# Side-chain changes in a minibinder for a Parabacteroides integrase-like protein

The target is a phage integrase SAM-like domain-containing protein from Parabacteroides, possibly just one domain of it. The site is mostly helical, with hydrophobic patches among many charged residues, and takes in the target's N-terminus. An 85-residue minibinder meets it with its second and third helices and a long, acid-rich loop.

Target sequence: MTQNIFVYMDFQVARKREAGKDSTADLYRVVRNRLYRFWKGASLQWTDITTAMVDDFGGSLRAEGLAVNTVNSYLSSFRALCHTALREGLPGPACDPFAGLHLKREE

Starting binder: QTRAELAKRALHRAIREAERRSSDPYRVNAAVTFAAFAIARKHGVPIEDLAEIVVTYAGRGDDKPPPSFHGDDDDDDAADDDDDQ

This is the structural model for those sequences.
């Protein structure tokens, strides 16, 4: 359907909002806007999502002062969106850009 | 001139109409996003022709504060992750 990840994320936010799943929609929108500010452009393609890009994005979130569990939650949501896209027949990232990341909540 | 230009003009009109109908930015953004897909289909153009308008518009404004892990009504969607399967 679309190759622009921001369009896909905006679509998923709208779908969740329409379904009354406001908590999920809010989380997806927060992640989408953080990613949008990080990327500094209106077009993010599936081929741009690499391990290095995901690591740099996580670093930018920590540079904002976000707690580890918050950063992990945002990256987990981004991973879930990528997996949803693959399930829906979109290309998705070429390799698993989340390999080796520990995204579980910490105390 | 082109189908893409007609679609872009239609989307700008849809944005103005969505803003007129609601002051809630989350509802406006959802309406604009759905309108873009409908307009692309109507004009026979790929959604990519409208992407910059949609993405730039939806990226405006303040975000809600990060949720305090409180997803009581949509946990299954956020946990729909294939690496556990």
């Amino acid at each position: 359907m679309t190759q622009n990840i921001f369009v896909y994320m905006d679509f998923q936010v709208a779908r969740k909002r329409e379904a009354g799943k406001d908590s999920t929609a809010d989380l997806y929108r927060v992640v989408r806007n953080r990613l949008y500010r990080f990327w500094k452009g209106a077009s993010l393609q599936w081929t741009d999502i690499t391990t290095a890009m995901v690591d740099d994005f996580g670093g930018s979130l920590r540079a904002e002062g976000l707690a580890v569990n918050t950063v992990n939650s945002y990256l987990s949501s981004f991973r879930a969106l990528c997996h949803t896209a693959l399930r829906e027949g979109l290309p998705g990232p070429a390799c698993d850009p989340f390999a080796g990341l520990h995204l579980k909540r910490e105390e | 001139q082109t189908r893409a230009e007609l679609a872009k003009r239609a989307l700008h009109r849809a944005i103005r109409e969505a803003e007129r109908r609601s002051s809630d930015p989350y509802r406006v953004n959802a309406a604009v996003t759905f309108a873009a897909f409908a307009i692309a289909r109507k004009h026979g153009v790929p959604i990519e022709d409208l992407a910059e308008i949609v993405v730039t518009y939806a990226g405006r404004g303040d975000d809600k504060p990060p949720p305090s892990f409180h997803g009581d009504d949509d946990d299954d969607d956020a946990a729909d992750d294939d690496d556990d399967q």

All structures and binding effects here are model predictions, not experimental findings. Each step alters the current lead, the best design up to that point, and is judged against it. Changes always refer to binder residues.

## Step 1: E48D

How would you characterise the predicted binding outcome of E48D?

Result: Improved binding is predicted, and E48D enters the current lead.

Position 48 lies in the binder's third helix, facing the target's N-terminus. Both glutamate and aspartate pack against target T2 and hydrogen-bond to it and to the backbone of Q3. The shorter acid may hold this arrangement with less flexibility, but the contacts themselves do not explain the gain.

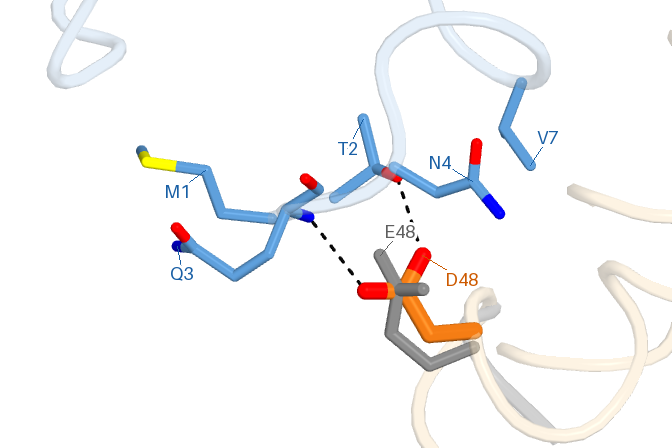
E48D near target T2 and Q3, with the old side chain in gray, the new one in orange and target residues in blue. These views use one predicted model apiece and draw its polar contacts as dashes; the text goes by what most predictions agree on, which may be fewer bonds.

## Step 2: D63F

Will the target be bound less tightly in the model after D63F?

Result: Yes, it is predicted to be bound far less tightly, so the current lead stays.

In the binder's loop, D63 forms a salt bridge with target R37 and a backbone hydrogen bond with target R34. Phenylalanine cannot pair with an arginine's charge. The pose shifts, placing F63 by target N4 and V7, and binder V55, D62 and D75 also lose contacts. The aspartate probably helps anchor the loop on this basic patch.

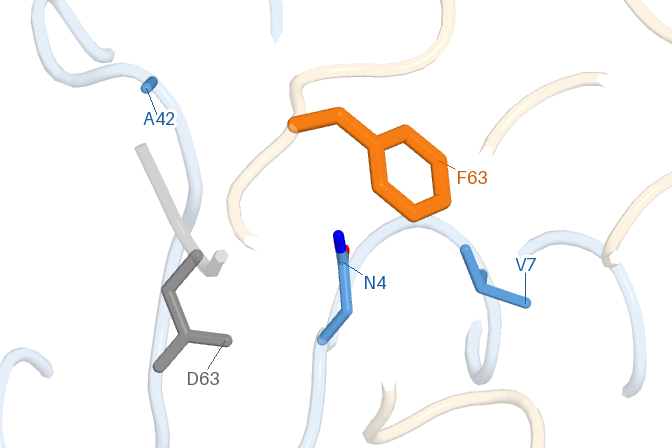
D63F with target N4, V7 and A42, the old binder laid onto the new pose.

## Step 3: V55D, D62Q and D63H

Claim: the V55D, D62Q, D63H variant and the current lead are predicted to bind about equally. True or false?

Result: False; the variant is predicted to bind far worse and is dropped.

In the current lead, V55 of the third helix rests against target F6, V7 and Y36, while loop residues D62 and D63 engage target R29, R34 and R37. The variant has no reliable pose, so its contacts cannot be read. Putting a charge on a hydrophobic patch and removing the acid at 63 are both plausible costs, but their shares are unknown.

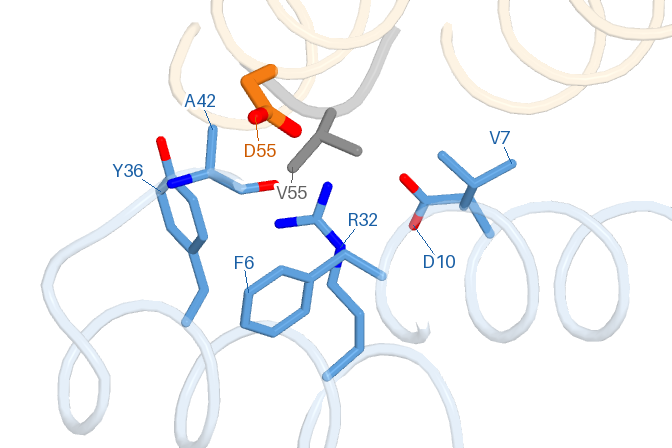
V55D near target F6, V7 and Y36, the variant laid onto the earlier design's pose.

## Step 4: F34Y

Is the F34Y variant predicted to be a stronger binder?

Result: No, it is predicted to be weaker and is set aside.

F34, in the binder's second helix, lies across target F11, A14, R15 and E18. Tyrosine gains a hydrogen bond to E18 but lets go of R15, and binder T33 and D75 lose packing too. A hydroxyl must shed water to enter an interface, and here the new bond may not repay that cost.

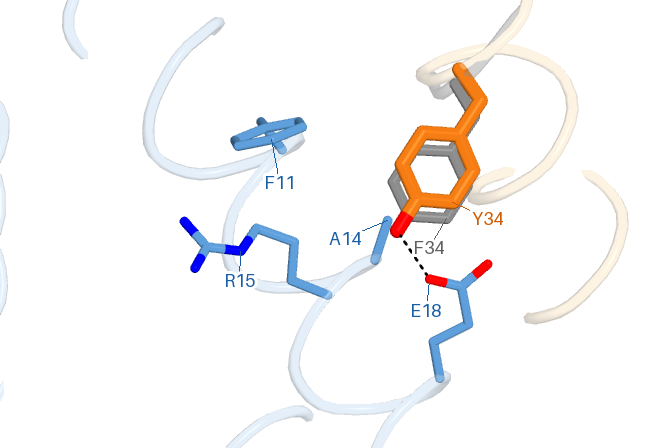
F34Y beside target F11, A14, R15 and E18.

## Step 5: Y26R and P65L

Would the Y26R, P65L variant be predicted to bind less well than the current lead?

Result: No; better binding is predicted, and both changes are carried forward.

In the second helix, binder Y26 packs against target R17 and R29. Arginine forms a salt bridge with target D26, though it brings its positive charge close to R17. In the loop, P65 only grazes target V30 and Y74, whereas leucine settles against target D26 and V30. Binder D62 also gains a salt bridge with target R29. Better hydrophobic packing and new charge pairs could each contribute; this step cannot separate them.

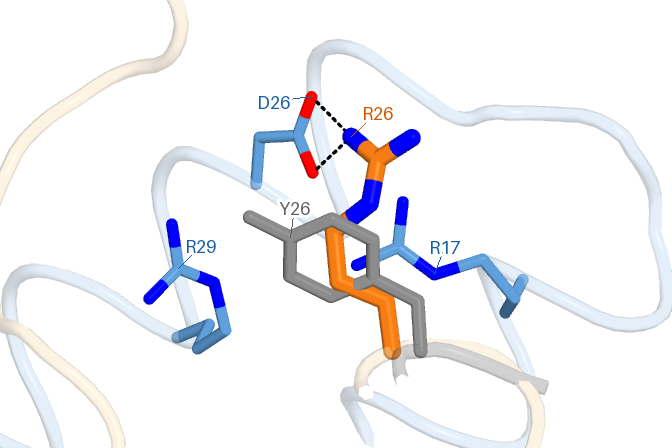
Y26R among target R17, D26 and R29.

## Step 6: D48L and A58G

A quick check on D48L with A58G: is the prediction a gain, a loss or a wash?

Result: A predicted loss; neither change is kept.

Leucine at 48 cannot make the aspartate's hydrogen bonds to target T2 and Q3, and merely brushes T2 and N4. Further along the third helix, A58 lightly touches target D10, R32 and N33, and glycine retains only faint contact with the last two. The missing polar bonds are a likely cost, although glycine may also loosen the helix.

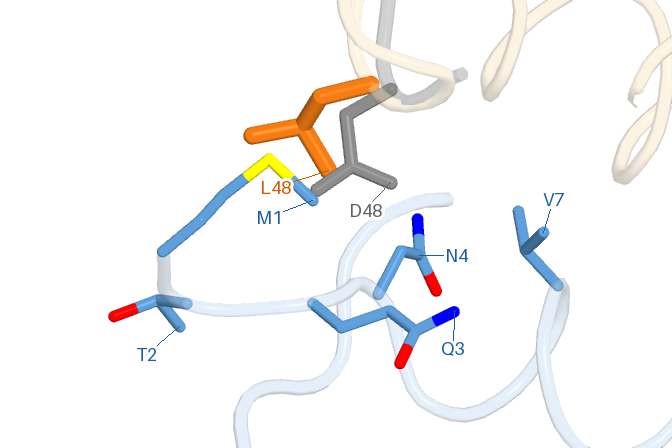
D48L near target T2, Q3 and N4.

## Step 7: D77P and D84I

How would you characterise the predicted outcome of D77P with D84I?

Result: Predicted binding is essentially unchanged, and the current lead stands.

Loop residue D77 forms salt bridges with target K16 and R87; proline gives these up and just skims K16 and Y28. Position 84, near the binder's C-terminus, has no lasting contact as either residue. The bridges seem to add little, perhaps because water competes for charges on a flexible tail.

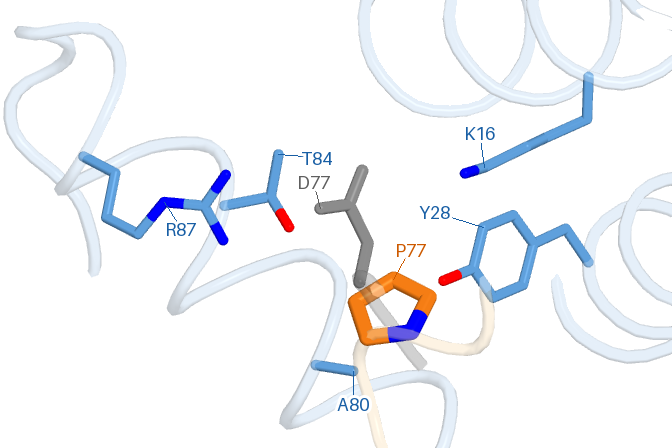
D77P near target K16, Y28 and R87.

## Step 8: A30Y and A58L

Will the target be bound less tightly in the model after A30Y and A58L?

Result: No, it is predicted to be bound about equally tightly, and the pair is not adopted.

Binder A30, in the second helix, packs against target A14 and R17, and tyrosine extends this to E18. L58 packs against target D10 and makes backbone hydrogen bonds with R29 and N33. Binder D63 and L65 gain packing as well, but T33 loses target F11 and V55 loses target V7. The extra bulk appears to trade some contacts for others.

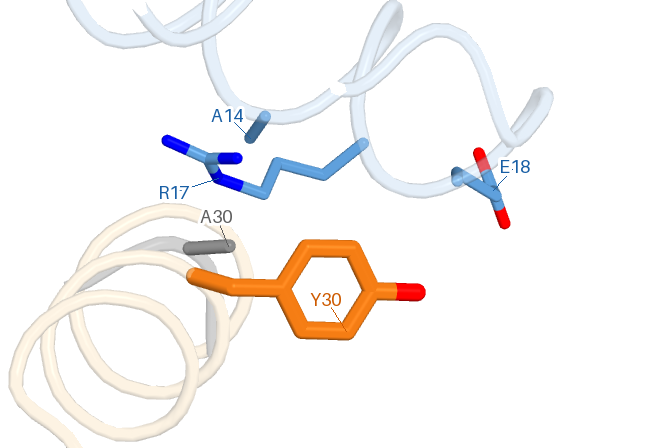
A30Y beside target A14, R17 and E18.

## Step 9: D62N

Claim: the D62N variant and the current lead are predicted to bind about equally. True or false?

Result: True, about equally, so D62 stays.

This loop aspartate has a salt bridge with target R29 and backbone hydrogen bonds with R29 and N33. Asparagine, similar in shape but neutral, keeps only slight contact with R29. The charge at 62 seems dispensable, though the contacts do not reveal why losing those bonds costs so little.

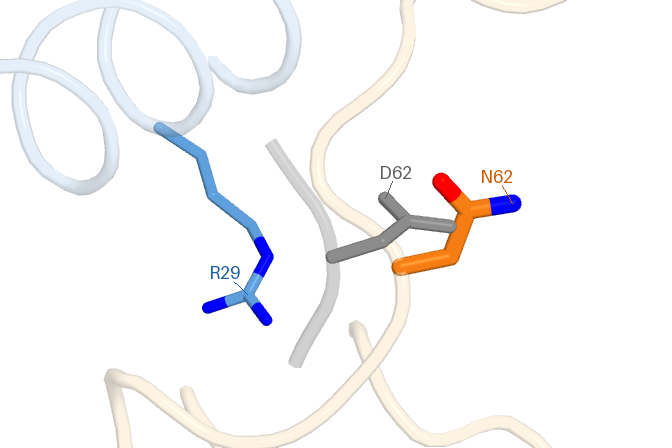
D62N next to target R29.

## Step 10: R26N, A30Y and D62L

Is the R26N, A30Y, D62L variant predicted to be a stronger binder?

Result: No, it is predicted to be far weaker and is discarded.

Binder N26 exchanges the salt bridge with target D26 for hydrogen bonds to R17 and R29. Binder Y30 reaches target E18 but loses R17. L62 packs against target D26, R29 and V30, with no charge to pair with R29. Elsewhere, the binder gains backbone bonds while F34 and V55 lose packing. Since A30Y and a neutral residue at 62 were each tolerated in other variants, N26, leucine specifically or the combination may be responsible.

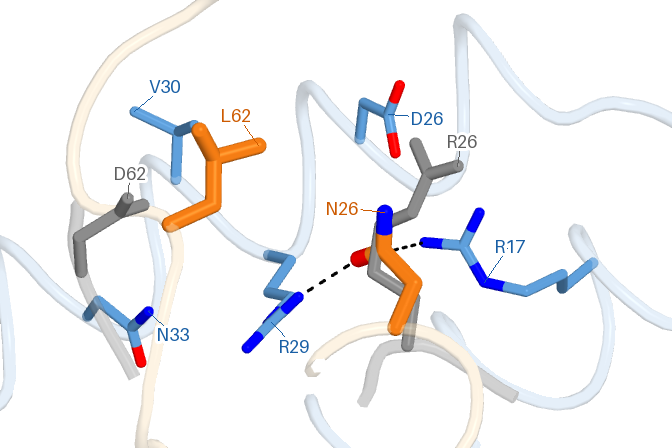
D62L and R26N near target R17, D26, R29, V30 and N33.

## Step 11: D84V

Would the D84V variant be predicted to bind less well than the current lead?

Result: No, comparable binding is predicted, and the change is not kept.

Neither aspartate nor valine at this tail position holds a stable contact with the target. As with isoleucine in step 7, a hydrophobic side chain presumably offers nothing without a surface to pack against.

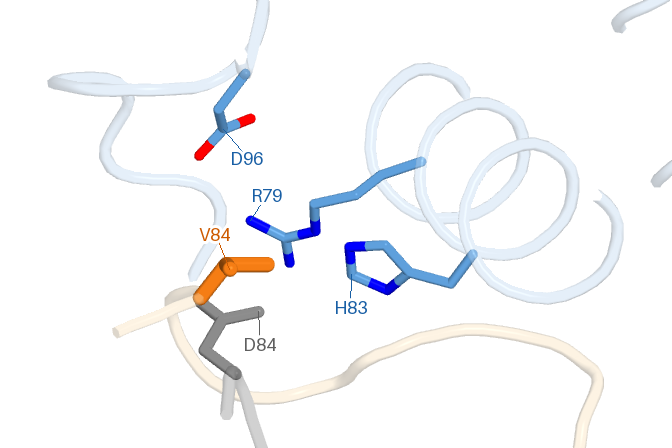
D84V with target R79, H83 and D96.

## Step 12: D73N

Is D73N a predicted gain, loss or wash?

Result: A predicted wash, leaving the current lead in place.

Loop residue D73 packs against target K21 and S23 and hydrogen-bonds to T24 and to the backbone of S23 and T24. Asparagine only brushes target T24 and L27. The contacts would suggest a loss, so they do not explain the outcome; this stretch of loop may contribute little overall.

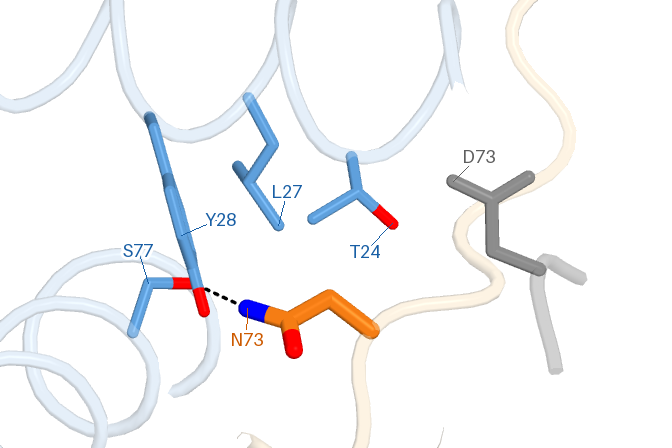
D73N near target T24, L27 and Y28, the old binder laid onto the new pose.

## Step 13: F34S, A58E and P66A

How would you characterise the predicted outcome of F34S, A58E and P66A together?

Result: Impaired binding is predicted, and none is carried forward.

Serine at binder position 34 hydrogen-bonds to target E18 but abandons the ring's packing, including that on F11 and A14. E58 gains a salt bridge with target R29 while sitting close to the like-charged D10. In the loop, A66 loses the proline's contact with target D26. The pose shifts, and binder T33 comes off target F11. Lost hydrophobic contact is a plausible cause, but no single change is isolated.

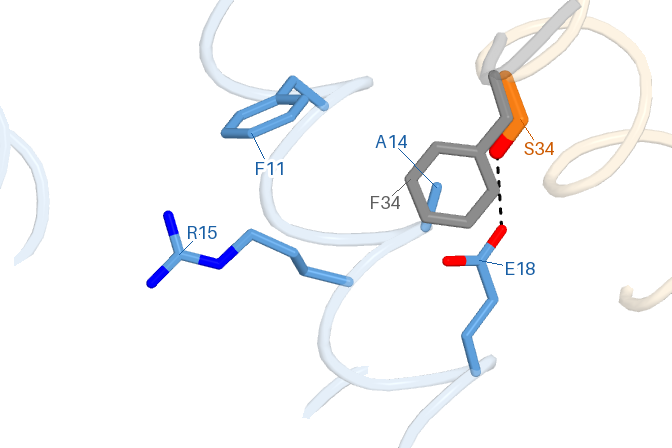
F34S beside target F11, A14, R15 and E18.

## Step 14: F37M

Will the target be bound less tightly in the model after F37M?

Result: Yes, it is predicted to be bound less tightly, so F37 stays.

Binder F37, in the second helix, covers target V7 and F11, while methionine reaches only F11. Binder A58 gains packing on target D10, but F34 loses target R15 and D62 loses its salt bridge. A broad, rigid ring probably fills this hydrophobic patch better than a flexible chain.

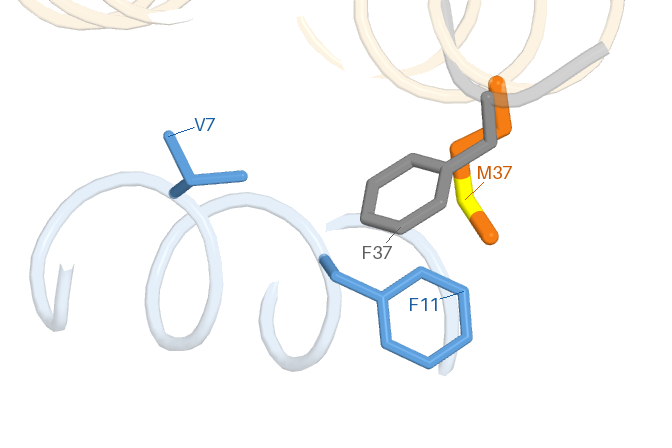
F37M with target V7 and F11.

## Step 15: F34L

Claim: the F34L variant and the current lead are predicted to bind about equally. True or false?

Result: True, about equally, and F34 is retained.

Leucine preserves the packing on target F11, A14 and E18 but not R15. Binder R27 gains a salt bridge with target D22, and T33 loses target F11. Tyrosine also lost R15 yet fared worse, so that contact alone is unlikely to decide matters. The variants at 34 suggest a need for a sizeable nonpolar side chain, aromatic or not.

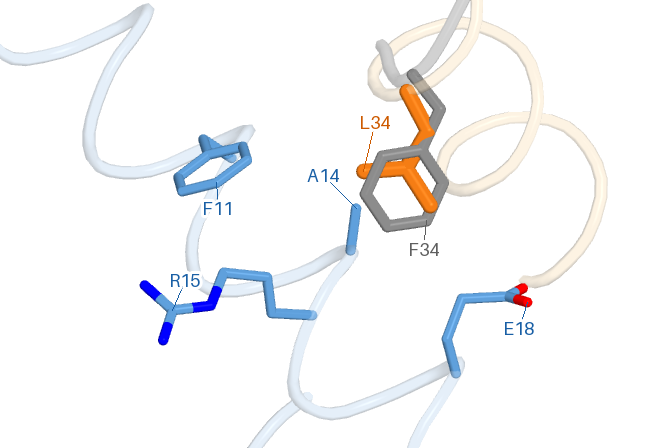
F34L beside target F11, A14, R15 and E18.

## Step 16: R26Y, A58M and D74E

Is the R26Y, A58M, D74E variant predicted to be a stronger binder?

Result: Yes, it is predicted to be stronger and becomes the current lead.

Restoring binder Y26 sacrifices the salt bridge with target D26 but removes the like-charge encounter with R17. The tyrosine packs against target R17 and R29 and hydrogen-bonds to R29. M58 packs against target D10 and makes a backbone hydrogen bond with N33. In the loop, E74 keeps the aspartate's backbone bond to target K21.

Binder G61 and D63 gain contacts with target N33 and R37, respectively, although V55 loses target V7 and K64 nears the like-charged target R34. No change can take sole credit, but arginine at 26 is evidently not required for a good prediction.

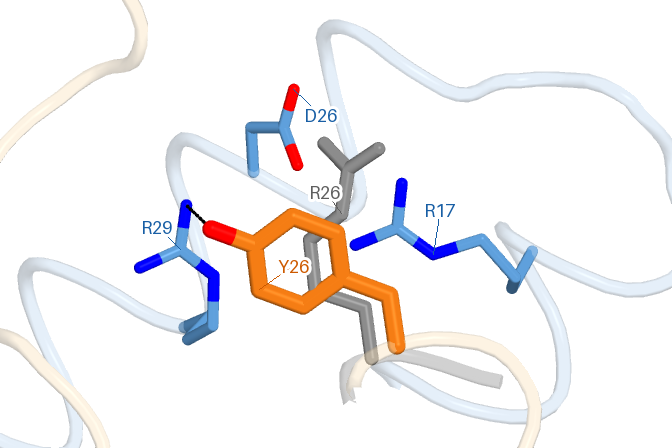
R26Y among target R17, D26 and R29.

## What the target wants from a binder

The design from step 16 is the best overall. It carries E48D, A58M, P65L and D74E, has a confidently modelled interface, and is predicted to bind far better than the starting design.

Final binder: QTRAELAKRALHRAIREAERRSSDPYRVNAAVTFAAFAIARKHGVPIDDLAEIVVTYMGRGDDKLPPSFHGDDEDDDAADDDDDQ

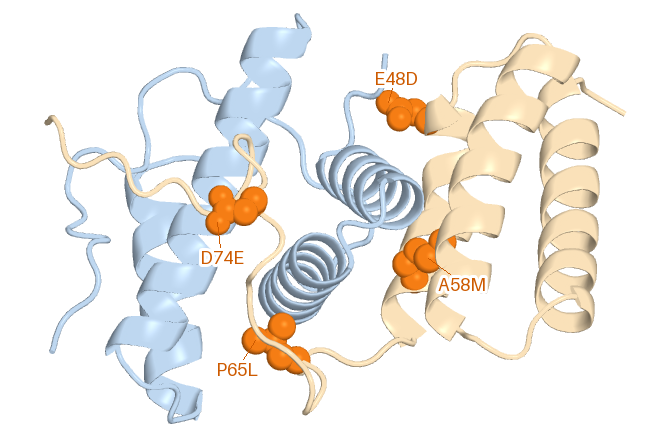
The whole final complex, with the target in pale blue, the binder in pale orange and side chains that differ from the start as orange spheres.

The predictions favor a hydrophobic face on the binder's second helix over target V7, F11 and A14, with phenylalanine at 37 and phenylalanine or leucine at 34. In the third helix they favor aspartate at 48 for the target's N-terminus, and the best design keeps V55 against target F6 and Y36. In the loop they favor aspartate at 63, facing target R34 and R37.

Binder Y26 between target arginines, M58 against target D10 and L65 on target L27 and V30 also fit the best prediction, though each was tested only alongside other changes. The acids at binder positions 62, 73, 77 and 84 appear replaceable, with no predicted gain from the replacements tried.

The predictions argue against tyrosine at 34, methionine at 37 and especially phenylalanine at 63. With less certainty, because other changes accompanied them, they also discourage serine at 34, leucine at 48 and a charge at 55.